The starting design was a 76-residue minibinder, modelled with its first helix lying across the strands of the mitochondrial single-stranded DNA-binding protein (isoform X1) of Centruroides vittatus. Every structure and every effect on binding described here was computed, not measured.

Target sequence: MNFTRLFYSSSIKKFPILKHVKSFSDQGSHSVEKSINQVTLLGRVGMDPQMRGSESNKVLIFTLATNSNYKYSSGETRQKTEWHRISVFREHLRSNLNQYLKKGSRVFVQGRIMYGEIKDSNGISHVTTTIVADDVVFLGDSRSKQIEQDED

Starting binder sequence: EEYDFTIEDFLDDNGNFDINMVVYFLDIYYYLIEEEGIPYGEAKSKLYKLIYEFTDDEEIAEELFEYVLDFIKAQQ

In silico complex, binder last:
């Protein structure tokens, strides 16, 4: 009766992240017109990161909040929070982030945007995004400043 | 540090939960089931705990959890 778990693992190819990562690699590297896909984000981590997957499909994922201010036509000013989904595949970056990244960390992220879709219960498709991180830099290192400065 | 998120911080312009948040939790659920072999009931329990940790509010967590569950059912 335990064979049903092996069946369910075969459906992973339908998941948006894996689908997107695989499709681009099939085009090869011949004389393709140069393009740029680069996203830069600076924000706060929404919760401790999640290291997930099997040995062959390991990923670290986290959320990043960015804020902006804008005015409505009424004259009212509001802050808007936007959430970004960050996926990290590079082994050394995964290990570093798993050890040091925490809810509330202020980080700079550079990576590539990938698009996906998912259907809701009414069959309506929703466009999704993920940022595949190439680098993550911690800001506000509390131990970088002088503590042995002037004594009061 | 203090995080003063309100319900509006989790919603898009249409009043629905942000789709990238929904997919974030869906990704976790499917990794638990399909890559890590966690039984459905346990995976749903872990999912709720993560959602509650994220929202830090029981009412918002329950609403987001049910919303994510609807997407899970839709993938069947």
């Amino acid at each position: 009766m335990n064979f049903t778990r092996l069946f369910y693992s075969s459906s992973i190819k339908k998941f948006p992240i894996l689908k997107h990562v695989k499709s681009f690699s099939d085009q090869g590297s011949h004389s393709v017109e140069k393009s740029i896909n680069q996203v830069t984000l600076l924000g706060r981590v929404g919760m401790d990161p999640q290291m997930r997957g099997s040995e062959s499909n390991k990923v670290l994922i986290f959320t990043l909040a960015t804020n902006s201010n804008y005015k409505y036509s009424s004259g009212e000013t509001r802050q808007k929070t936007e959430w970004h989904r960050i996926s990290v595949f590079r082994e050394h970056l995964r290990s570093n982030l798993n050890q040091y990244l925490k809810k509330g960390s202020r980080v700079f992220v550079q990576g590539r945007i990938m698009y996906g879709e998912i259907k809701d219960s009414n069959g309506i498709s929703h466009v999704t995004t993920t940022i595949v991180a190439d680098d993550v830099v911690f800001l506000g290192d509390s131990r970088s400043k002088q503590i042995e400065q002037d004594e009061d | 540090e203090e995080y003063d998120f309100t319900i509006e911080d989790f919603l898009d312009d249409n009043g629905n939960f942000d789709i990238n948040m929904v997919v974030y939790f869906l990704d976790i659920y499917y990794y638990l089931i399909e890559e890590e072999g966690i039984p459905y009931g346990e995976a749903k329990s872990k999912l709720y705990k993560l959602i509650y940790e994220f929202t830090d509010d029981e009412e918002i967590a329950e609403e987001l959890f049910e919303y994510v569950l609807d997407f899970i059912k839709a993938q069947q």

On the binder's first helix, Tyr24 lay among target Met47, Ile61, Phe62, Thr63 and Arg85, while Asp27 and Glu36 formed salt bridges with target Arg85 and Arg52, respectively. Binder Phe5, Phe10, Met21 and Phe54 gathered around target Trp83, and the third helix rested against target Ile118 through Ser121. Each candidate carried substitutions in the incumbent, the best binder up to that point, and was compared with it.

Isoleucine in place of Met21, in the first helix, gave a predicted gain and was carried forward. Methionine had touched target Thr63 and Trp83, whereas isoleucine kept only Trp83. Nearby, binder Asp18 and Asn20 gained hydrogen bonds to the backbone of that tryptophan, suggesting that the shorter, branched side chain let its neighbours settle against the strand.

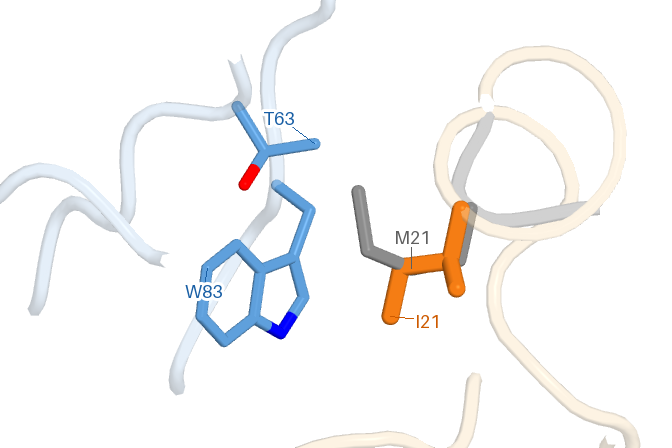
Isoleucine (orange) in place of Met21 (gray), with target Thr63 and Trp83 in blue. Here and below, any dashes link polar atoms that lie close in one sampled model; a bond that most other predictions lack is treated as absent in the text.

Tyrosine in place of Phe54, in the second helix, produced a large predicted loss. The ring still met target Gly46, Met47 and Trp83, and the residue added hydrogen bonds to target Thr63 and, through its backbone, Lys103. Binder Ile28 lost contact with target Ile61, but these changes did not readily explain so steep a decline.

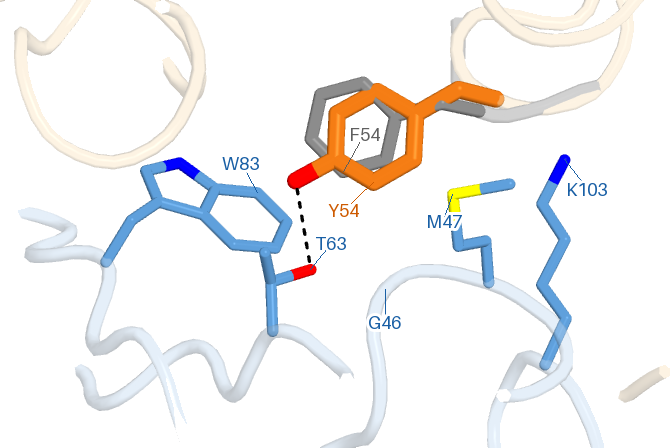
Tyrosine in place of Phe54, with target Gly46, Met47, Thr63, Trp83 and Lys103.

Alanine in place of Val23, in the first helix, was predicted to boost binding and joined Ile21 in the incumbent. Alanine gave up valine's contact with target Ile118, stayed against Arg85 and Thr128, and formed a backbone hydrogen bond to that arginine. Binder Tyr24 gained a hydrogen bond to the backbone of target Ile61, and binder Leu26 reached Ile118 as binder Gln75 left it. The smaller side chain may have allowed the helix to seat more closely.

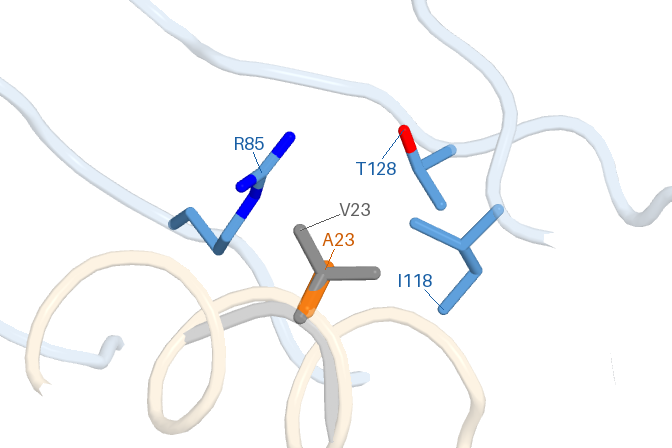
Alanine in place of Val23, with the earlier binder overlaid on the new pose beside target Arg85, Ile118 and Thr128.

Phenylalanine in place of Tyr24, together with arginine in place of Glu34, yielded a predicted gain, and both first-helix substitutions were retained. Phe24 kept tyrosine's largely hydrophobic surroundings without the hydrogen bond to target Ile61. Glu34 had only grazed target Ser9 and Lys13, and Arg34 found no lasting partner. Elsewhere, binder Phe54 reached target Thr63, and binder Glu35 lost its hydrogen bond to target Ser54. A less polar ring plausibly suited the site, although neither substitution was tested alone.

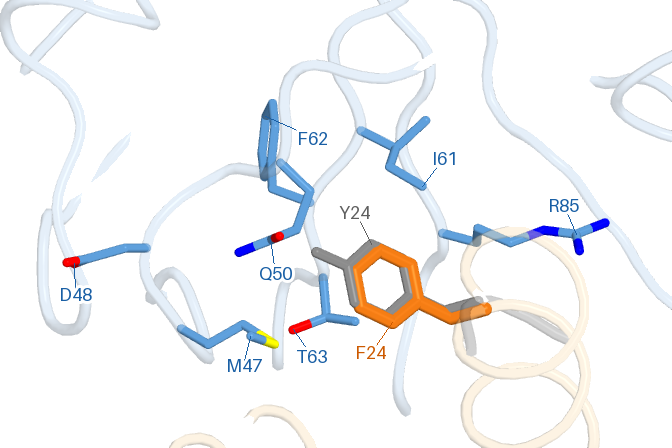
Phenylalanine in place of Tyr24, with target residues including Met47, Ile61, Phe62, Thr63 and Arg85.

Serine in place of Tyr31, combined with tyrosine in place of Phe54, left predicted binding about the same, so the incumbent stood. In the first helix, Ser31 kept contact with target Arg52, lost Val59 and hydrogen-bonded to the Gly53 backbone. Binder Tyr54 again bonded to target Thr63 and Lys103. Its earlier penalty was not apparent, perhaps because serine offset it or the intervening substitutions had altered the fit.

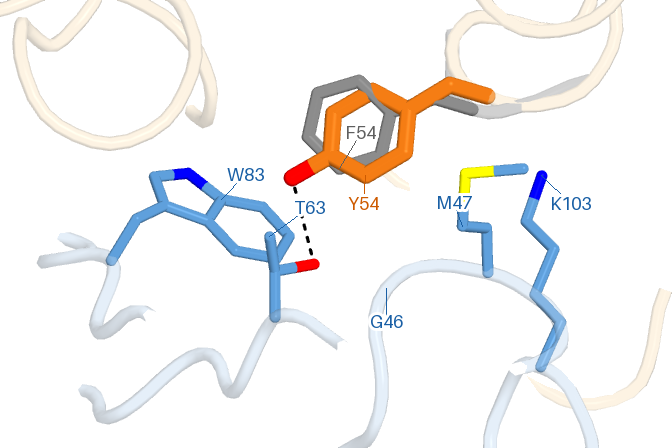
Tyrosine in place of Phe54, shown beside target Gly46, Met47, Thr63, Trp83 and Lys103.

Tyrosine in place of Asp12, in the loop before the first helix, was predicted to diminish binding. Aspartate had lightly touched target Lys80, while tyrosine made no stable contact. Removing a negative charge near that lysine may have weakened a longer-range attraction.

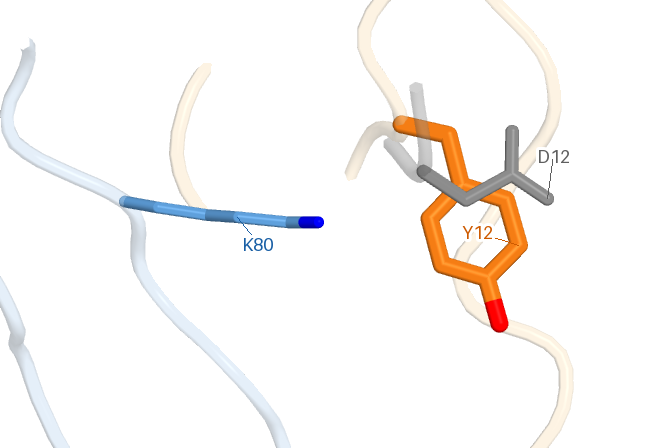
Tyrosine in place of Asp12, with target Lys80.

A candidate with phenylalanine in place of Tyr3 and asparagine in place of Glu35 showed no appreciable predicted change and was set aside. In the binder's opening loop, Phe3 met target Gly104, where tyrosine no longer held a steady contact. On the first helix, Asn35 touched target Gly53 as glutamate had.

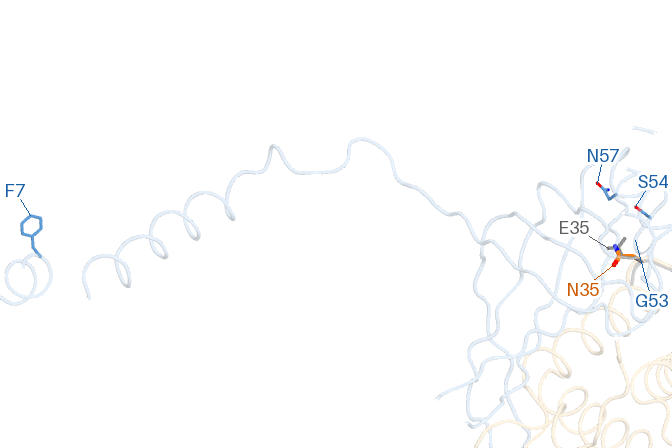
Asparagine in place of Glu35, with target Phe7, Gly53, Ser54 and Asn57.

Serine in place of Glu1 and tyrosine in place of Leu32 were together predicted to be neutral, and neither was kept. The binder's first residue remained free of the target, and position 32, in the first helix, only brushed target Arg52 with either side chain. Binder Ile28 picked up contacts with target Gln50 and Ile61, to no evident benefit.

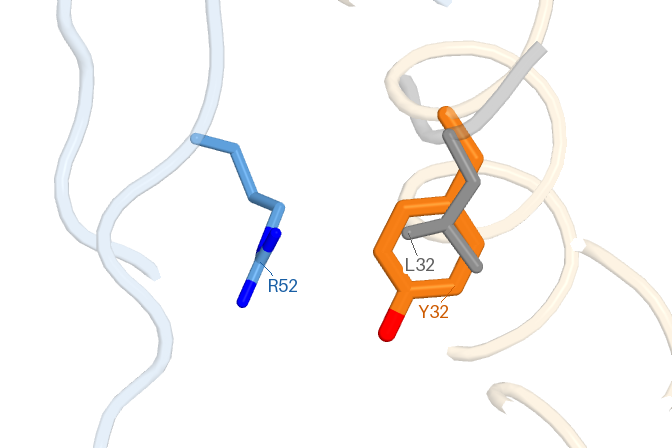
Tyrosine in place of Leu32, with target Arg52.

Tested alone, asparagine in place of Glu35 left predicted binding level with the incumbent and was not adopted. Both side chains rested against target Gly53, a loop contact that apparently needed no negative charge.

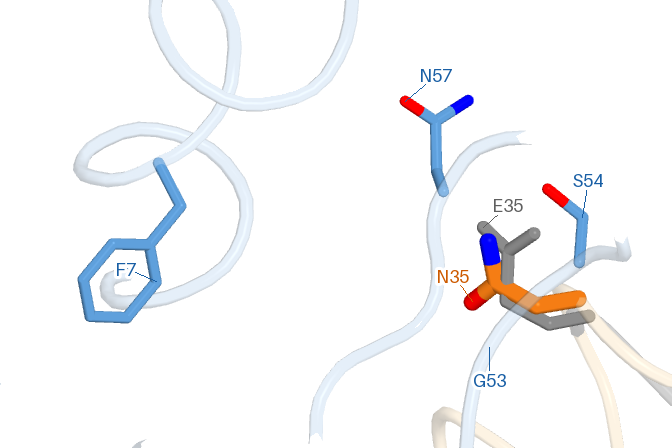
Asparagine in place of Glu35, shown beside target Phe7, Gly53, Ser54 and Asn57.

Lysine in place of Asp70, in the third helix, brought neither a predicted gain nor a loss, and the incumbent remained. Each residue merely skimmed target Ser121, so the charge reversal probably lay too far toward the rim to matter.

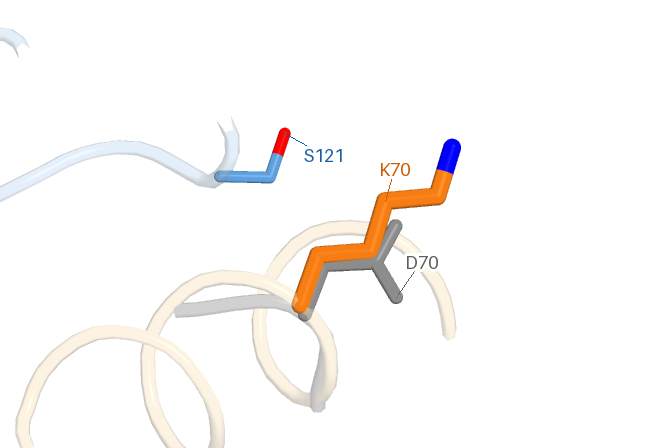
Lysine in place of Asp70, with target Ser121.

With histidine in place of Arg34, predicted binding held steady, and arginine stayed. Neither residue engaged the target consistently. Arginine itself therefore seemed dispensable, though the earlier removal of glutamate here could still have mattered.

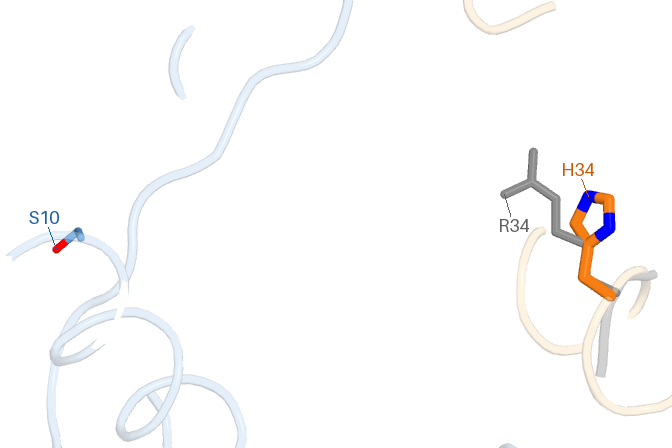
Histidine in place of Arg34, with target Ser10.

Aspartate in place of Ile19 and tryptophan in place of Val22, both early in the first helix, were predicted to diminish binding sharply. Isoleucine had nestled among target Ile118, His126 and Thr128, whereas aspartate scarcely reached His126 and Val127. Tryptophan kept valine's contact with target Ile118 and added His126. Binder Asp18 and Asn20 lost their respective hydrogen bonds to the backbones of target Trp83 and Thr129. A charge at a packing position, the added bulk, or both could have been responsible.

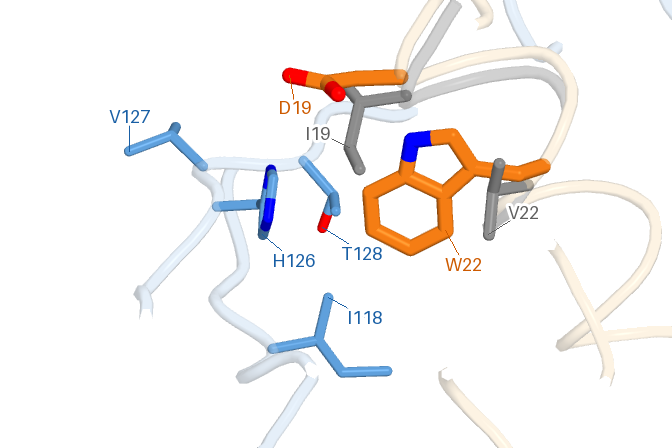
Aspartate in place of Ile19 and tryptophan in place of Val22, with target Ile118, His126, Val127 and Thr128.

Leucine in place of Tyr31, paired with glutamine in place of Glu36, resulted in a predicted loss. At this far end of the first helix, leucine retained target Arg52 but lost Gly53 and Val59. Uncharged glutamine gave up both the salt bridge to target Arg52 and the hydrogen bond to the Gly53 backbone. Because an earlier candidate had tolerated serine at position 31, losing Glu36 seemed the likelier cause, but it was not isolated.

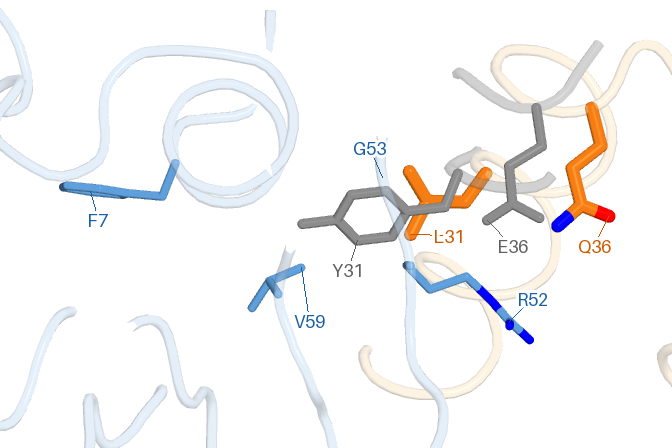
Leucine in place of Tyr31 and glutamine in place of Glu36, with target Phe7, Arg52, Gly53 and Val59.

Asparagine in place of Gln75, in the third helix, made little predicted difference and was not retained. The shorter amide preserved the hydrogen bond to the backbone of target Lys119, although binder Ala74 lost touch with target Asp120.

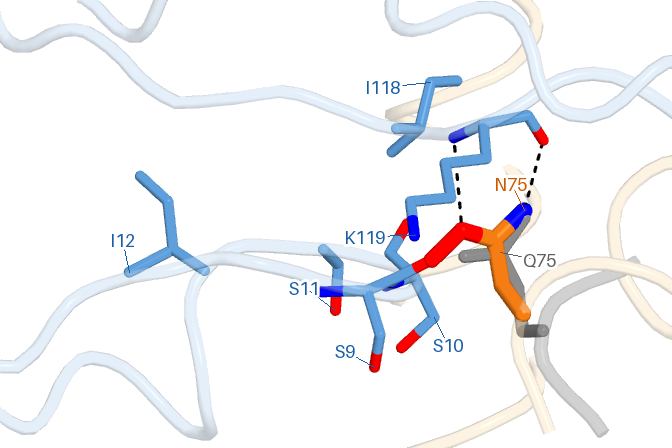
Asparagine in place of Gln75, with target residues including Ile118 and Lys119.

Valine in place of Leu26, in the first helix, roughly matched the incumbent in predicted binding without displacing it. Either aliphatic side chain reached target Ile118. Binder Val22 lost its contact with that residue and binder Asp18 its hydrogen bond to target Trp83, while binder Ile28 gained a contact with target Ile61.

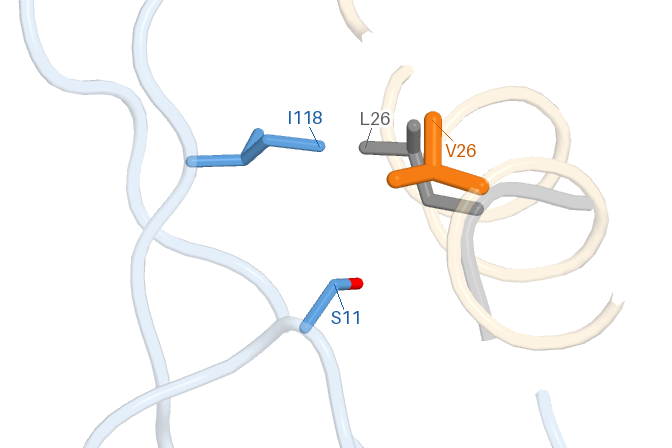
Valine in place of Leu26, with target Ser11 and Ile118.

Tyrosine in place of Phe10, along with isoleucine in place of Phe25, was predicted to diminish binding. In the loop, Tyr10 maintained the contact with target Trp83, but in the first helix Ile25 no longer reached target Met47. Binder Phe54 also parted from target Thr63. The lost packing of an aromatic ring against methionine offered a plausible explanation, though the new hydroxyl could have contributed.

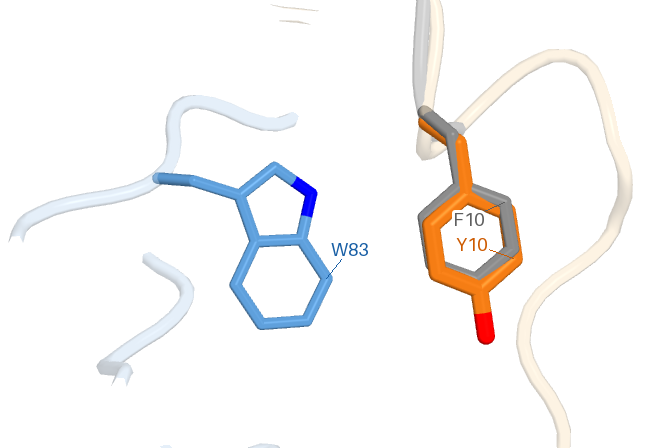
Tyrosine in place of Phe10, with target Trp83.

The best design overall carried isoleucine in place of Met21, alanine in place of Val23, phenylalanine in place of Tyr24 and arginine in place of Glu34. It showed a large predicted gain over the start, and its interface was modelled with confidence.

Final binder sequence: EEYDFTIEDFLDDNGNFDINIVAFFLDIYYYLIREEGIPYGEAKSKLYKLIYEFTDDEEIAEELFEYVLDFIKAQQ

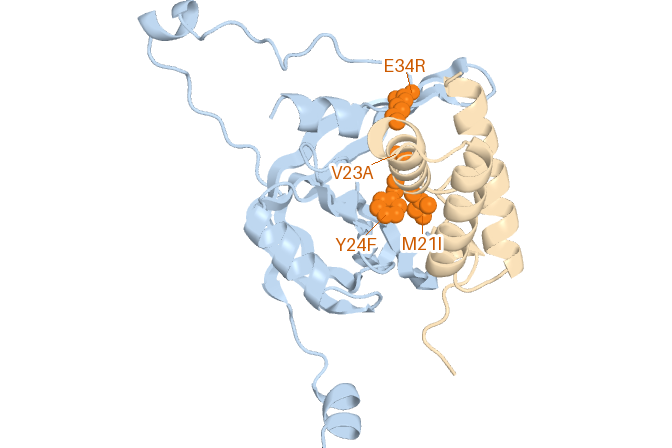
The final complex, with the target in pale blue, the binder in pale orange and the substituted side chains as orange spheres.

Taken together, the predictions favored a binder helix with compact nonpolar side chains facing the target's strands: Ile21 against target Trp83 and Ala23 against target Arg85 and Thr128. Around them, the favored design set aliphatic Ile19 beside target Ile118 and His126, and the rings of Phe24, Phe25 and Phe54 around target Met47. Its acidic Asp13, Asp27 and Glu36 paired with target Lys80, Arg85 and Arg52, respectively, while its Asp18 and Asn20 hydrogen-bonded to the target's backbone. Binder positions 26, 34, 35, 70 and 75 tolerated the alternatives tried. The predictions disfavored tyrosine at position 12 and, when introduced alone, at position 54. They also disfavored the paired substitutions that put charge and bulk at positions 19 and 22, stripped contacts from positions 31 and 36, or added a hydroxyl at position 10 while removing the ring at position 25.